Fitting a nanobody to an Hpt domain

A helical surface that mixes greasy side chains with acidic ones poses a double problem. A binder must cover the nonpolar parts closely while leaving the carboxylates in water or giving them polar partners. Our example is an Hpt domain-containing protein from an Actinomycetes bacterium, and the binder is a nanobody. Nothing here has been made or assayed, so every structure and every effect on binding is a computed prediction.

Target sequence: MFIAQNKNATGGGDGAGPLENDLGPEVYRELLTDFLSHLTSQLAAIKDAAATGDVPAARRMAHQIKGTALSFGAVHLDELADRLLRLDPDEGELLRLCAGDVEEEVGQLQAD

Starting nanobody: QVQLVESGGGPVEAGGSLRLSCAASGRSLSDYNVAWFRQAPGKEREFLSVLLVSRGFTSIADSVKGRFTMSRDPAKITVYLQMNGLKPEDTAVYYCAAVPASSGSLFDLFFGFSDWGQGTQVTVSS

Here is the predicted structure of the unmutated complex.
């Protein structure tokens, strides 16, 4: 698997910095659009998991988010994915709270 | 899955030039987004360039801009990476990646691609 973040030495997480510099603005914008589209689907899955208390499903989505979030400088989203990954199966209330936080963050990322 | 073959590498003196080729066995890459990467020993794979077929556009990583260019033959069967002004720091195995130029496939190229070939070794001596 290629990871655009093979420039991990720049570990900035300052939004469009390292990845955009590597790819240029046109390619980065296309990848960013795709990233945000994937986030919409992942959020829907996390909300469904929260509604049913399905912590394992939420953790699977969190793994996917962590694979890409830092490449786009989404540092807070990456932190929220970590919180989902630390949930035990019986923590459905915490899942619902974290899902709300994720929804708010995705909304902020899409407004930018 | 498309089997990609990289070729054109070899030893070269600093300041020299090489042209790498990327081809799919028995098929055209005319409907594919194609990218070049390299990997030096002990380092992660580094993006170099991409051809976006739907836009007729190439992008080159800043680290090699002005020295490397990407092109393809008129029949769009083979994609090339022209490398000029080579430096010892360019020593690496060079890989290409190709995905169909459908909606969403650019994301798969950068985050989901797993069909790496053997690559072609470029060794730049000082």
């Amino acid at each position: 698997m290629f990871i655009a973040q093979n420039k991990n030495a720049t570990g900035g997480g300052d939004g469009a910095g390292p990845l955009e510099n590597d790819l240029g603005p046109e390619v980065y914008r296309e990848l960013l659009t795709d990233f945000l589209s994937h986030l919409t689907s992942q959020l829907a899955a996390i909300k469904d998991a929260a509604a049913t208390g399905d912590v394992p499903a939420a953790r699977r989505m969190a793994h996917q988010i962590k694979g890409t979030a830092l490449s786009f400088g989404a540092v807070h989203l990456d932190e929220l994915a970590d919180r989902l990954l630390r949930l035990d199966p019986d923590e459905g209330e915490l899942l619902r709270l974290c899902a709300g936080d994720v929804e708010e963050e995705v909304g902020q990322l899409q407004a930018d | 899955q498309v089997q990609l073959v990289e070729s054109g590498g070899g030893p070269v003196e600093a300041g020299g030039s090489l042209r790498l080729s990327c081809a799919a066995s028995g098929r055209s890459l005319s409907d594919y987004n194609v990218a070049w990467f390299r990997q030096a020993p002990g380092k992660e794979r580094e993006f170099l360039s991409v051809l976006l077929v739907s836009r007729g556009f190439t992008s080159i990583a800043d680290s090699v801009k002005g020295r490397f260019t990407m092109s393809r033959d008129p029949a769009k069967i083979t994609v090339y990476l022209q490398m000029n002004g080579l430096k010892p720091e360019d020593t690496a195995v060079y890989y290409c990646a190709a995905v169909p130029a459908s909606s969403g496939s650019l994301f798969d190229l950068f985050f989901g691609f797993s069909d790496w070939g053997q690559g072609t070794q470029v060794t730049v001596s000082s």

Numbering runs sequentially along each chain and follows no antibody scheme. At the outset, the nanobody's CDR3 lays L106, F107, F110 and F111 against a largely nonpolar patch that includes the target's L23, L31, F35 and F72. CDR2 meets the target's V27 and E30, and the framework touches its N-terminal stretch. Each step mutates the incumbent, the best design so far, and is judged against it. Mutated positions always belong to the binder.

Step 1. The mutation is S to T at position 105, a CDR3 serine with no steady target contact. Predicted affinity increases, and this variant becomes the incumbent. T105 makes no steady contact either, but the binder's S59 and D62 gain hydrogen bonds to target D22, at the price of bringing two acids close. The binder's V50 leaves target V27, and its R55 stops packing on target E30, keeps that salt bridge and moves away from the like-charged target R29. The benefit seems indirect, perhaps through loop shape.

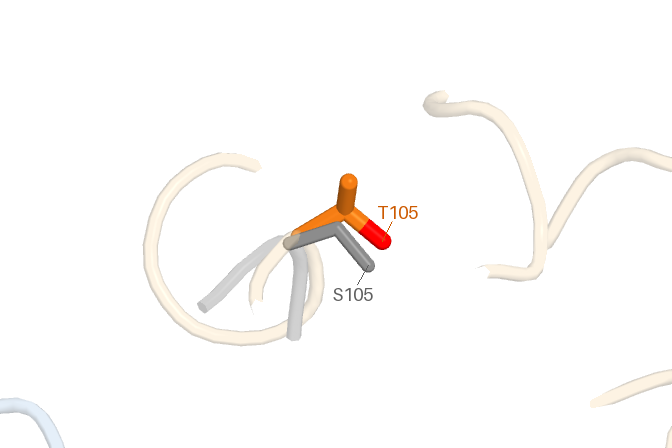
S to T at position 105, with the old side chain gray and the new one orange; target residues, blue in these close-ups, are too distant to appear. Each close-up shows one of several predicted models, with close polar atoms joined by dashes; the text goes by what most predictions agree on, which may be fewer bonds.

Step 2. We change S to D at position 114, another CDR3 serine without a steady partner. The variant ranks worse. D114 finds no partner, the pose shifts, and framework residues F37 and E46 lose the target's F2 and Q5. Added negative charge may be unwelcome against an acidic target, though no direct repulsion is seen.

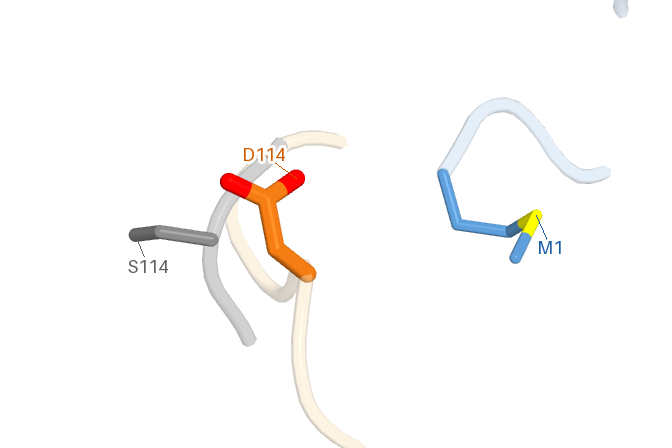
S to D at position 114, with target M1.

Step 3. Next comes V to P at position 53, in CDR2, where the valine has no lasting contact with the target. The mutation is predicted to boost binding and is carried forward. P53 also stays off the target, so contacts do not explain the gain. Proline restricts the backbone and might hold CDR2 in a useful shape.

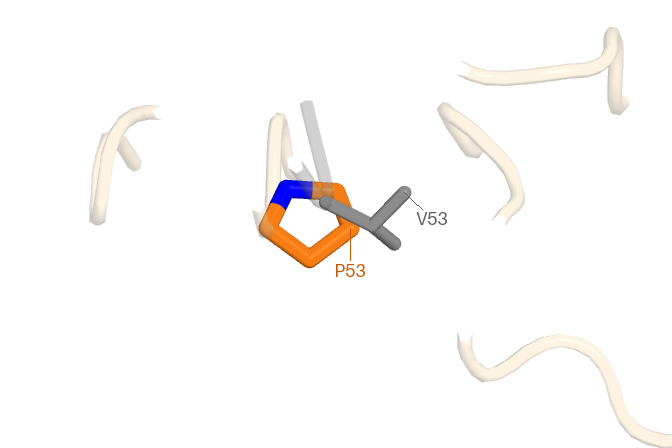
V to P at position 53, with no target residue near enough to draw.

Step 4. The mutation is F to M at position 113, a CDR3 ring that only grazes target M1. Predicted affinity is essentially unchanged, and the incumbent stays. M113 has no steady contact, which suggests that the ring contributes little at the interface.

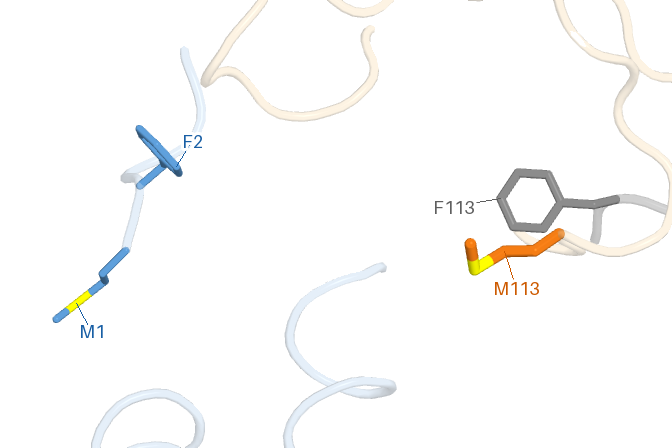
F to M at position 113, with target M1 and F2.

Step 5. We try F to Y at position 110, where the CDR3 phenylalanine rests on target L19, L23 and L31. Predicted affinity decreases sharply. No reliable pose emerges, so there are no new contacts to inspect. Tyrosine adds only a hydroxyl, but leucine side chains cannot hydrogen-bond to it, and burying it among them is probably costly.

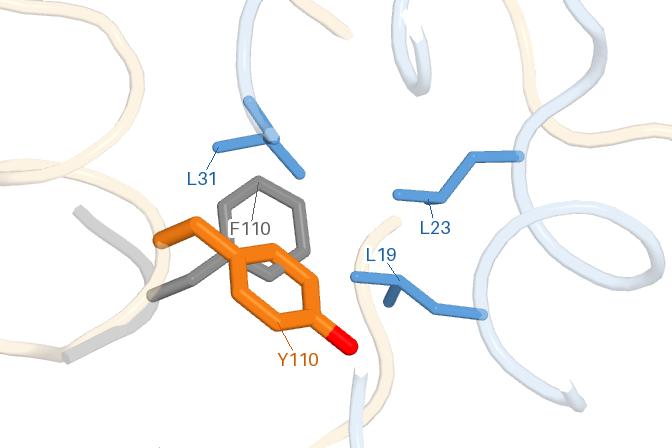
F to Y at position 110, with target L19, L23 and L31.

Step 6. The mutation is F to L at position 107, a CDR3 ring lying against target L31, D34, F35, H38 and T68. The variant is inferior by the score. L107 keeps most of these neighbors, trading T68 for F72, but the pose shifts. The binder's F47, S59 and D62 lose target D22, while new packing appears on target M1, V27 and E30. Leucine may lack the broad, flat face that seats the loop here.

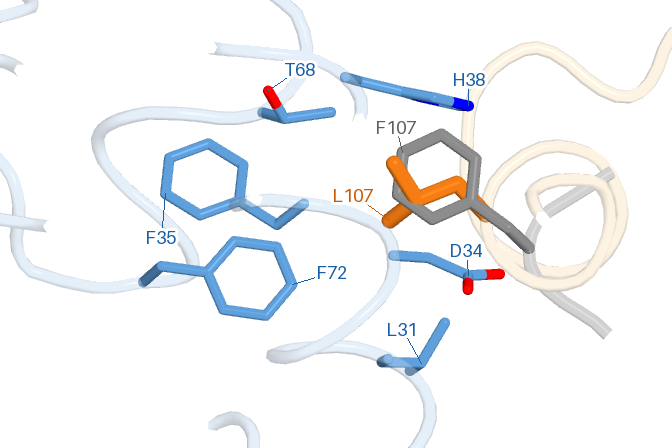
F to L at position 107, with target L31, D34, F35, H38, T68 and F72.

Step 7. Two CDR2 mutations come together: V to Q at position 50 and F to N at position 57. V50 just brushes target L23, and F57 packs against target V27. Predicted affinity is lower. In a shifted pose, N57 has no steady contact, while the binder's Q50 and S59 hydrogen-bond to target E30 and its T105 to target D34. The R55 salt bridge and the F47 and S59 contacts with target D22 disappear. New hydrogen bonds apparently fail to repay these losses, though neither mutation can be blamed alone.

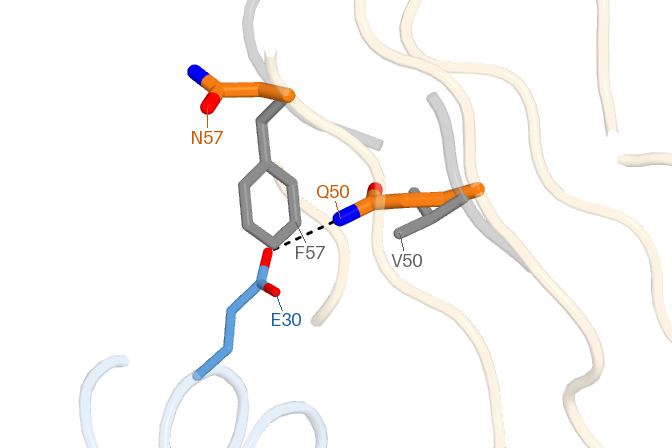
V to Q at position 50 and F to N at position 57, with target E30, the incumbent overlaid on the variant's pose.

Step 8. We change F to W at position 111, in CDR3, where the ring contacts target L19, T68, S71 and F72. This ranks far worse. W111 reaches target L31 but gives up S71, the pose moves, and the binder's F110 loses target L19. The indole is probably too large to fit without displacing its neighbor.

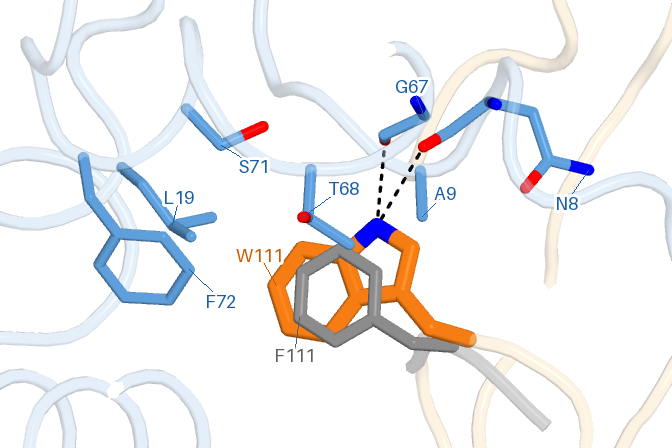
F to W at position 111, with target L19, T68, S71 and F72 among the residues drawn, the incumbent overlaid on the variant's pose.

Step 9. The mutation is F to R at position 113, replacing the ring that skims target M1. The variant ranks about level with the incumbent, which we keep. R113 makes no steady contact. Tolerance of both methionine and arginine suggests a position at the margin of the interface.

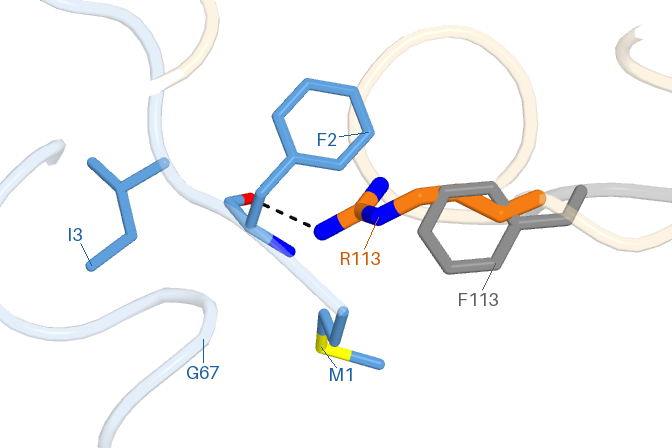
F to R at position 113, with target M1, F2, I3 and G67.

Step 10. Now we take F to V at position 107, removing the ring that spans target L31, D34, F35, H38 and T68. The change is predicted to diminish binding. V107 touches only target T68 and F72, and the pose shifts. The binder's L52 and F57 gain packing on target E30, but the contacts with target D22 go, as they do with leucine. A small aliphatic group seems unable to cover this patch.

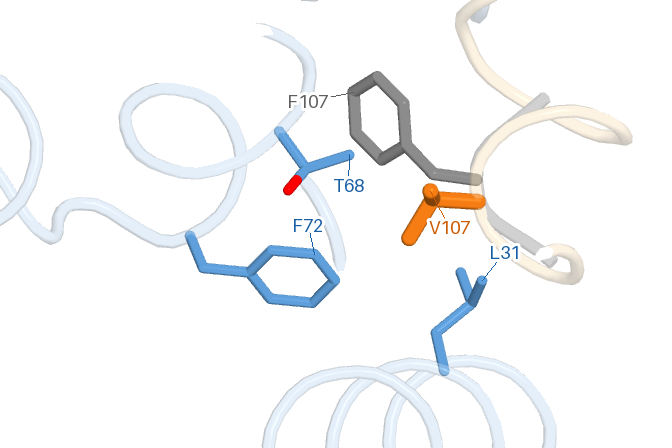
F to V at position 107, with target L31, T68 and F72, the incumbent overlaid on the variant's pose.

Step 11. We combine F to P at position 107 with F to S at position 111. Between them, these rings cover the target from L31, F35 and H38 across to L19 and F72. Predicted affinity is much lower, and the complex cannot be modelled with confidence. The pair removes much nonpolar surface, and proline may also distort CDR3, but the two effects cannot be separated.

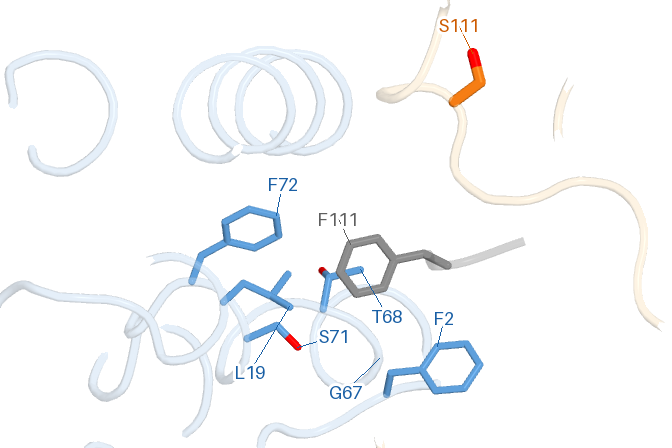
F to S at position 111, with target L19, T68, S71 and F72 among the residues drawn, the variant overlaid on the incumbent's pose.

Step 12. The mutations are S to I at position 59, in CDR2, and F to A at position 113. S59 hydrogen-bonds to the backbone of target D22, and F113 lightly touches target M1. Predicted affinity holds about steady, so neither is adopted. I59 packs against target L23 and V27, while A113 still grazes M1. The new packing may offset the lost hydrogen bond, although the second mutation leaves this uncertain.

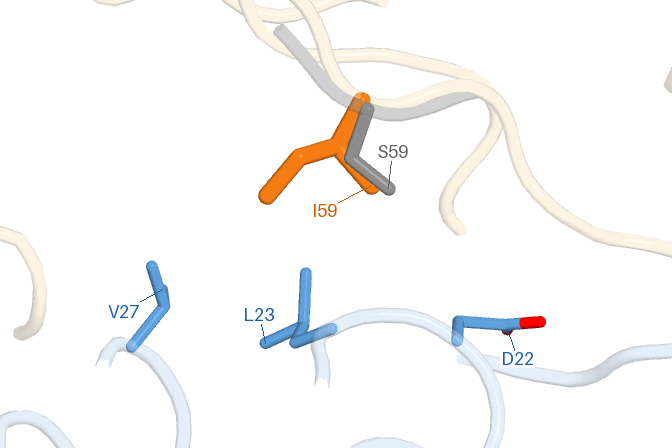
S to I at position 59, with target D22, L23 and V27.

Step 13. We pair F to Y at position 107 with F to M at position 110. F107 lies on the target patch around F35, and F110 on target L19, L23 and L31. By the score, the pair is inferior. Y107 keeps its neighbors except target T68, whereas M110 retains only target L31. Thinner coverage of the leucines is a plausible cause, but the tyrosine may share responsibility.

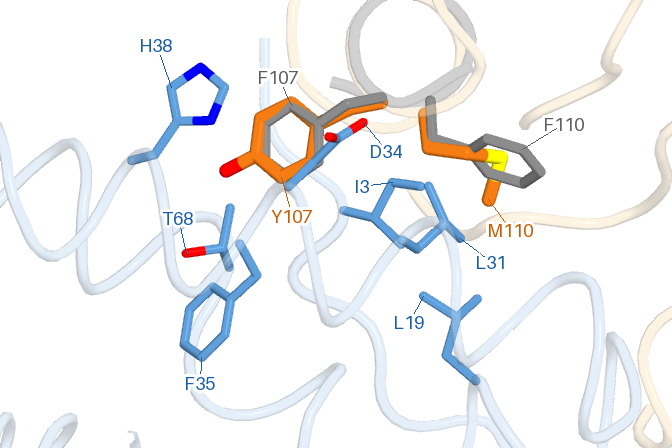
F to Y at position 107 and F to M at position 110, with target L19, L31, D34, F35, H38 and T68 among the residues drawn.

Step 14. The mutations are P to D at position 100 and D to G at position 108, both CDR3 residues without steady target contacts. Predicted affinity decreases greatly, and no trustworthy pose is found. Direct contacts offer no explanation. Losing a proline and gaining a glycine both free the backbone, so the loop may no longer present its rings properly.

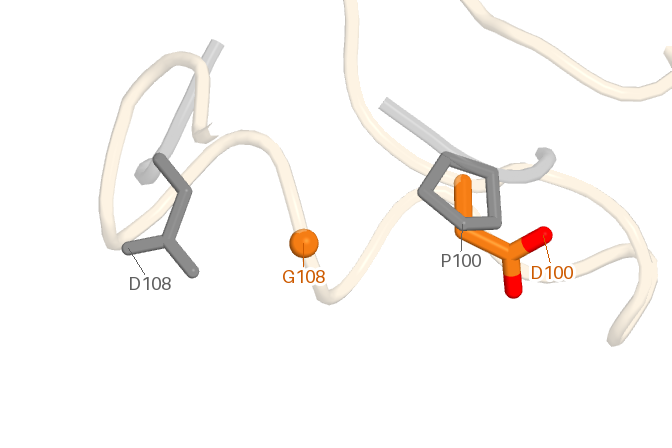
P to D at position 100 and D to G at position 108, the variant overlaid on the incumbent's pose, with no target residue near enough to draw.

Step 15. We change R to N at position 55, where the CDR2 arginine forms a salt bridge with target E30. The variant ranks much worse. N55 has no steady contact, and the pose shifts. The binder's S59 gains contacts with target L23 and its F107 backbone bonds to target D34, but its F110 loses target L19. Asparagine is short and neutral, so the likely cause is the missing charge pair.

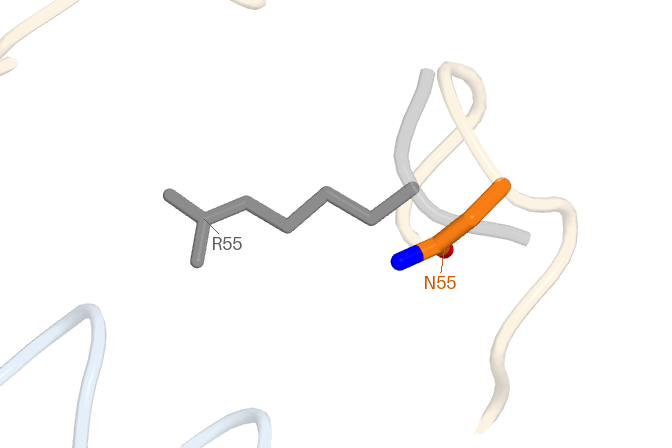
R to N at position 55, the incumbent overlaid on the variant's pose, with no target residue near enough to draw.

Step 16. The mutation is S to L at position 59, replacing the hydroxyl that bonds to the backbone of target D22. It is predicted to diminish binding severely. L59 loses that bond and packs only on target L23. Isoleucine in step 12 also loses the bond but reaches target V27 too, so compensation may depend on side-chain shape. That comparison is imperfect, since step 12 also alters position 113.

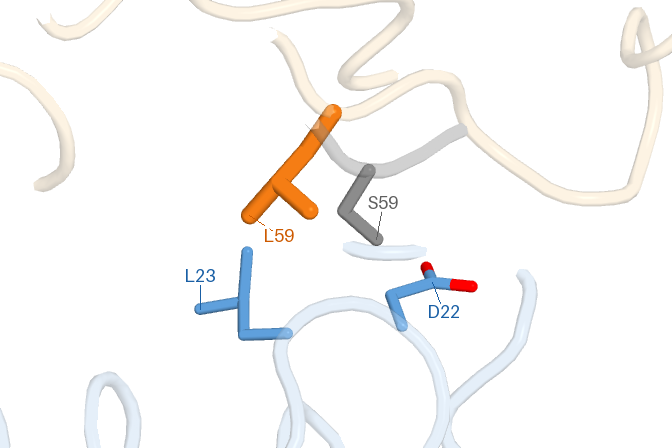
S to L at position 59, with target D22 and L23.

Step 17. We combine S to T at position 28, in CDR1, with F to Y at position 57. S28 has no steady contact, and F57 rests on target V27. Predicted affinity is higher, and the pair enters the incumbent. The pose shifts, with T28 still off the target, while Y57 keeps V27 and hydrogen-bonds to the backbone of target G24. Unlike the leucines around position 110, this loop offers a hydroxyl a partner. That may explain the gain, though neither mutation is tested alone.

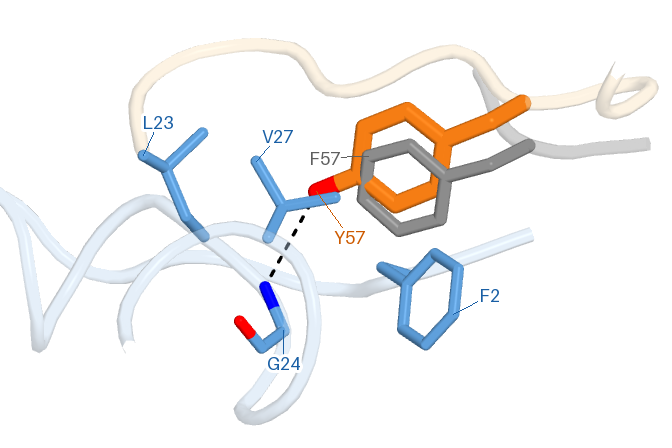
F to Y at position 57, with target F2, L23, G24 and V27.

Step 18. The mutation is R to L at position 55, whose arginine still pairs with target E30. The variant is far inferior by the score and yields no dependable pose. Both a polar and a nonpolar neutral replacement now fare badly, supporting the inference that this position needs positive charge and reach.

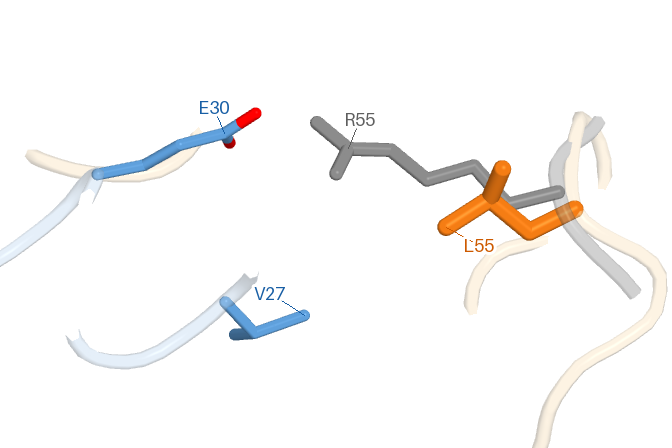
R to L at position 55, with target V27 and E30, the variant overlaid on the incumbent's pose.

The best design overall comes from step 17 and carries T28, P53, Y57 and T105. It ranks far better than the starting nanobody, although its modelled interface is only moderately confident.

Final nanobody: QVQLVESGGGPVEAGGSLRLSCAASGRTLSDYNVAWFRQAPGKEREFLSVLLPSRGYTSIADSVKGRFTMSRDPAKITVYLQMNGLKPEDTAVYYCAAVPASSGTLFDLFFGFSDWGQGTQVTVSS

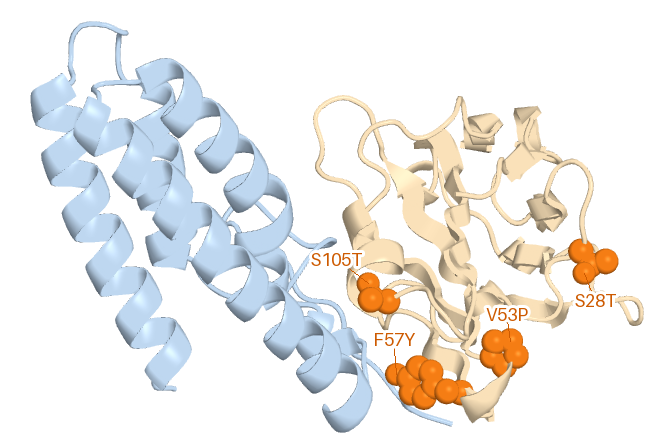
The whole final complex, with the target pale blue, the binder pale orange and the side chains that differ from the start as orange spheres.

For this target, the predictions favor a nonpolar CDR3 core with phenylalanine at binder positions 107, 110 and 111. F107 covers target D34, F35, H38 and T68, F110 covers target L19, L23 and L31, and F111 covers target L19, T68, S71 and F72. The binder's L106 and F47 add packing, though neither is varied here.

Around that core, the predictions favor specific polar partners: arginine at 55 for target E30, tyrosine at 57 for target V27 and the G24 backbone, and serine at 59 for the target D22 backbone. Position 113 is permissive, while P53 and T105 seem to help indirectly. The changes to avoid, on these predictions, are smaller aliphatic residues at 107, a hydroxyl at 110, tryptophan at 111, a neutral residue at 55, leucine at 59, aspartate at 114, and the joint replacement of P100 and D108.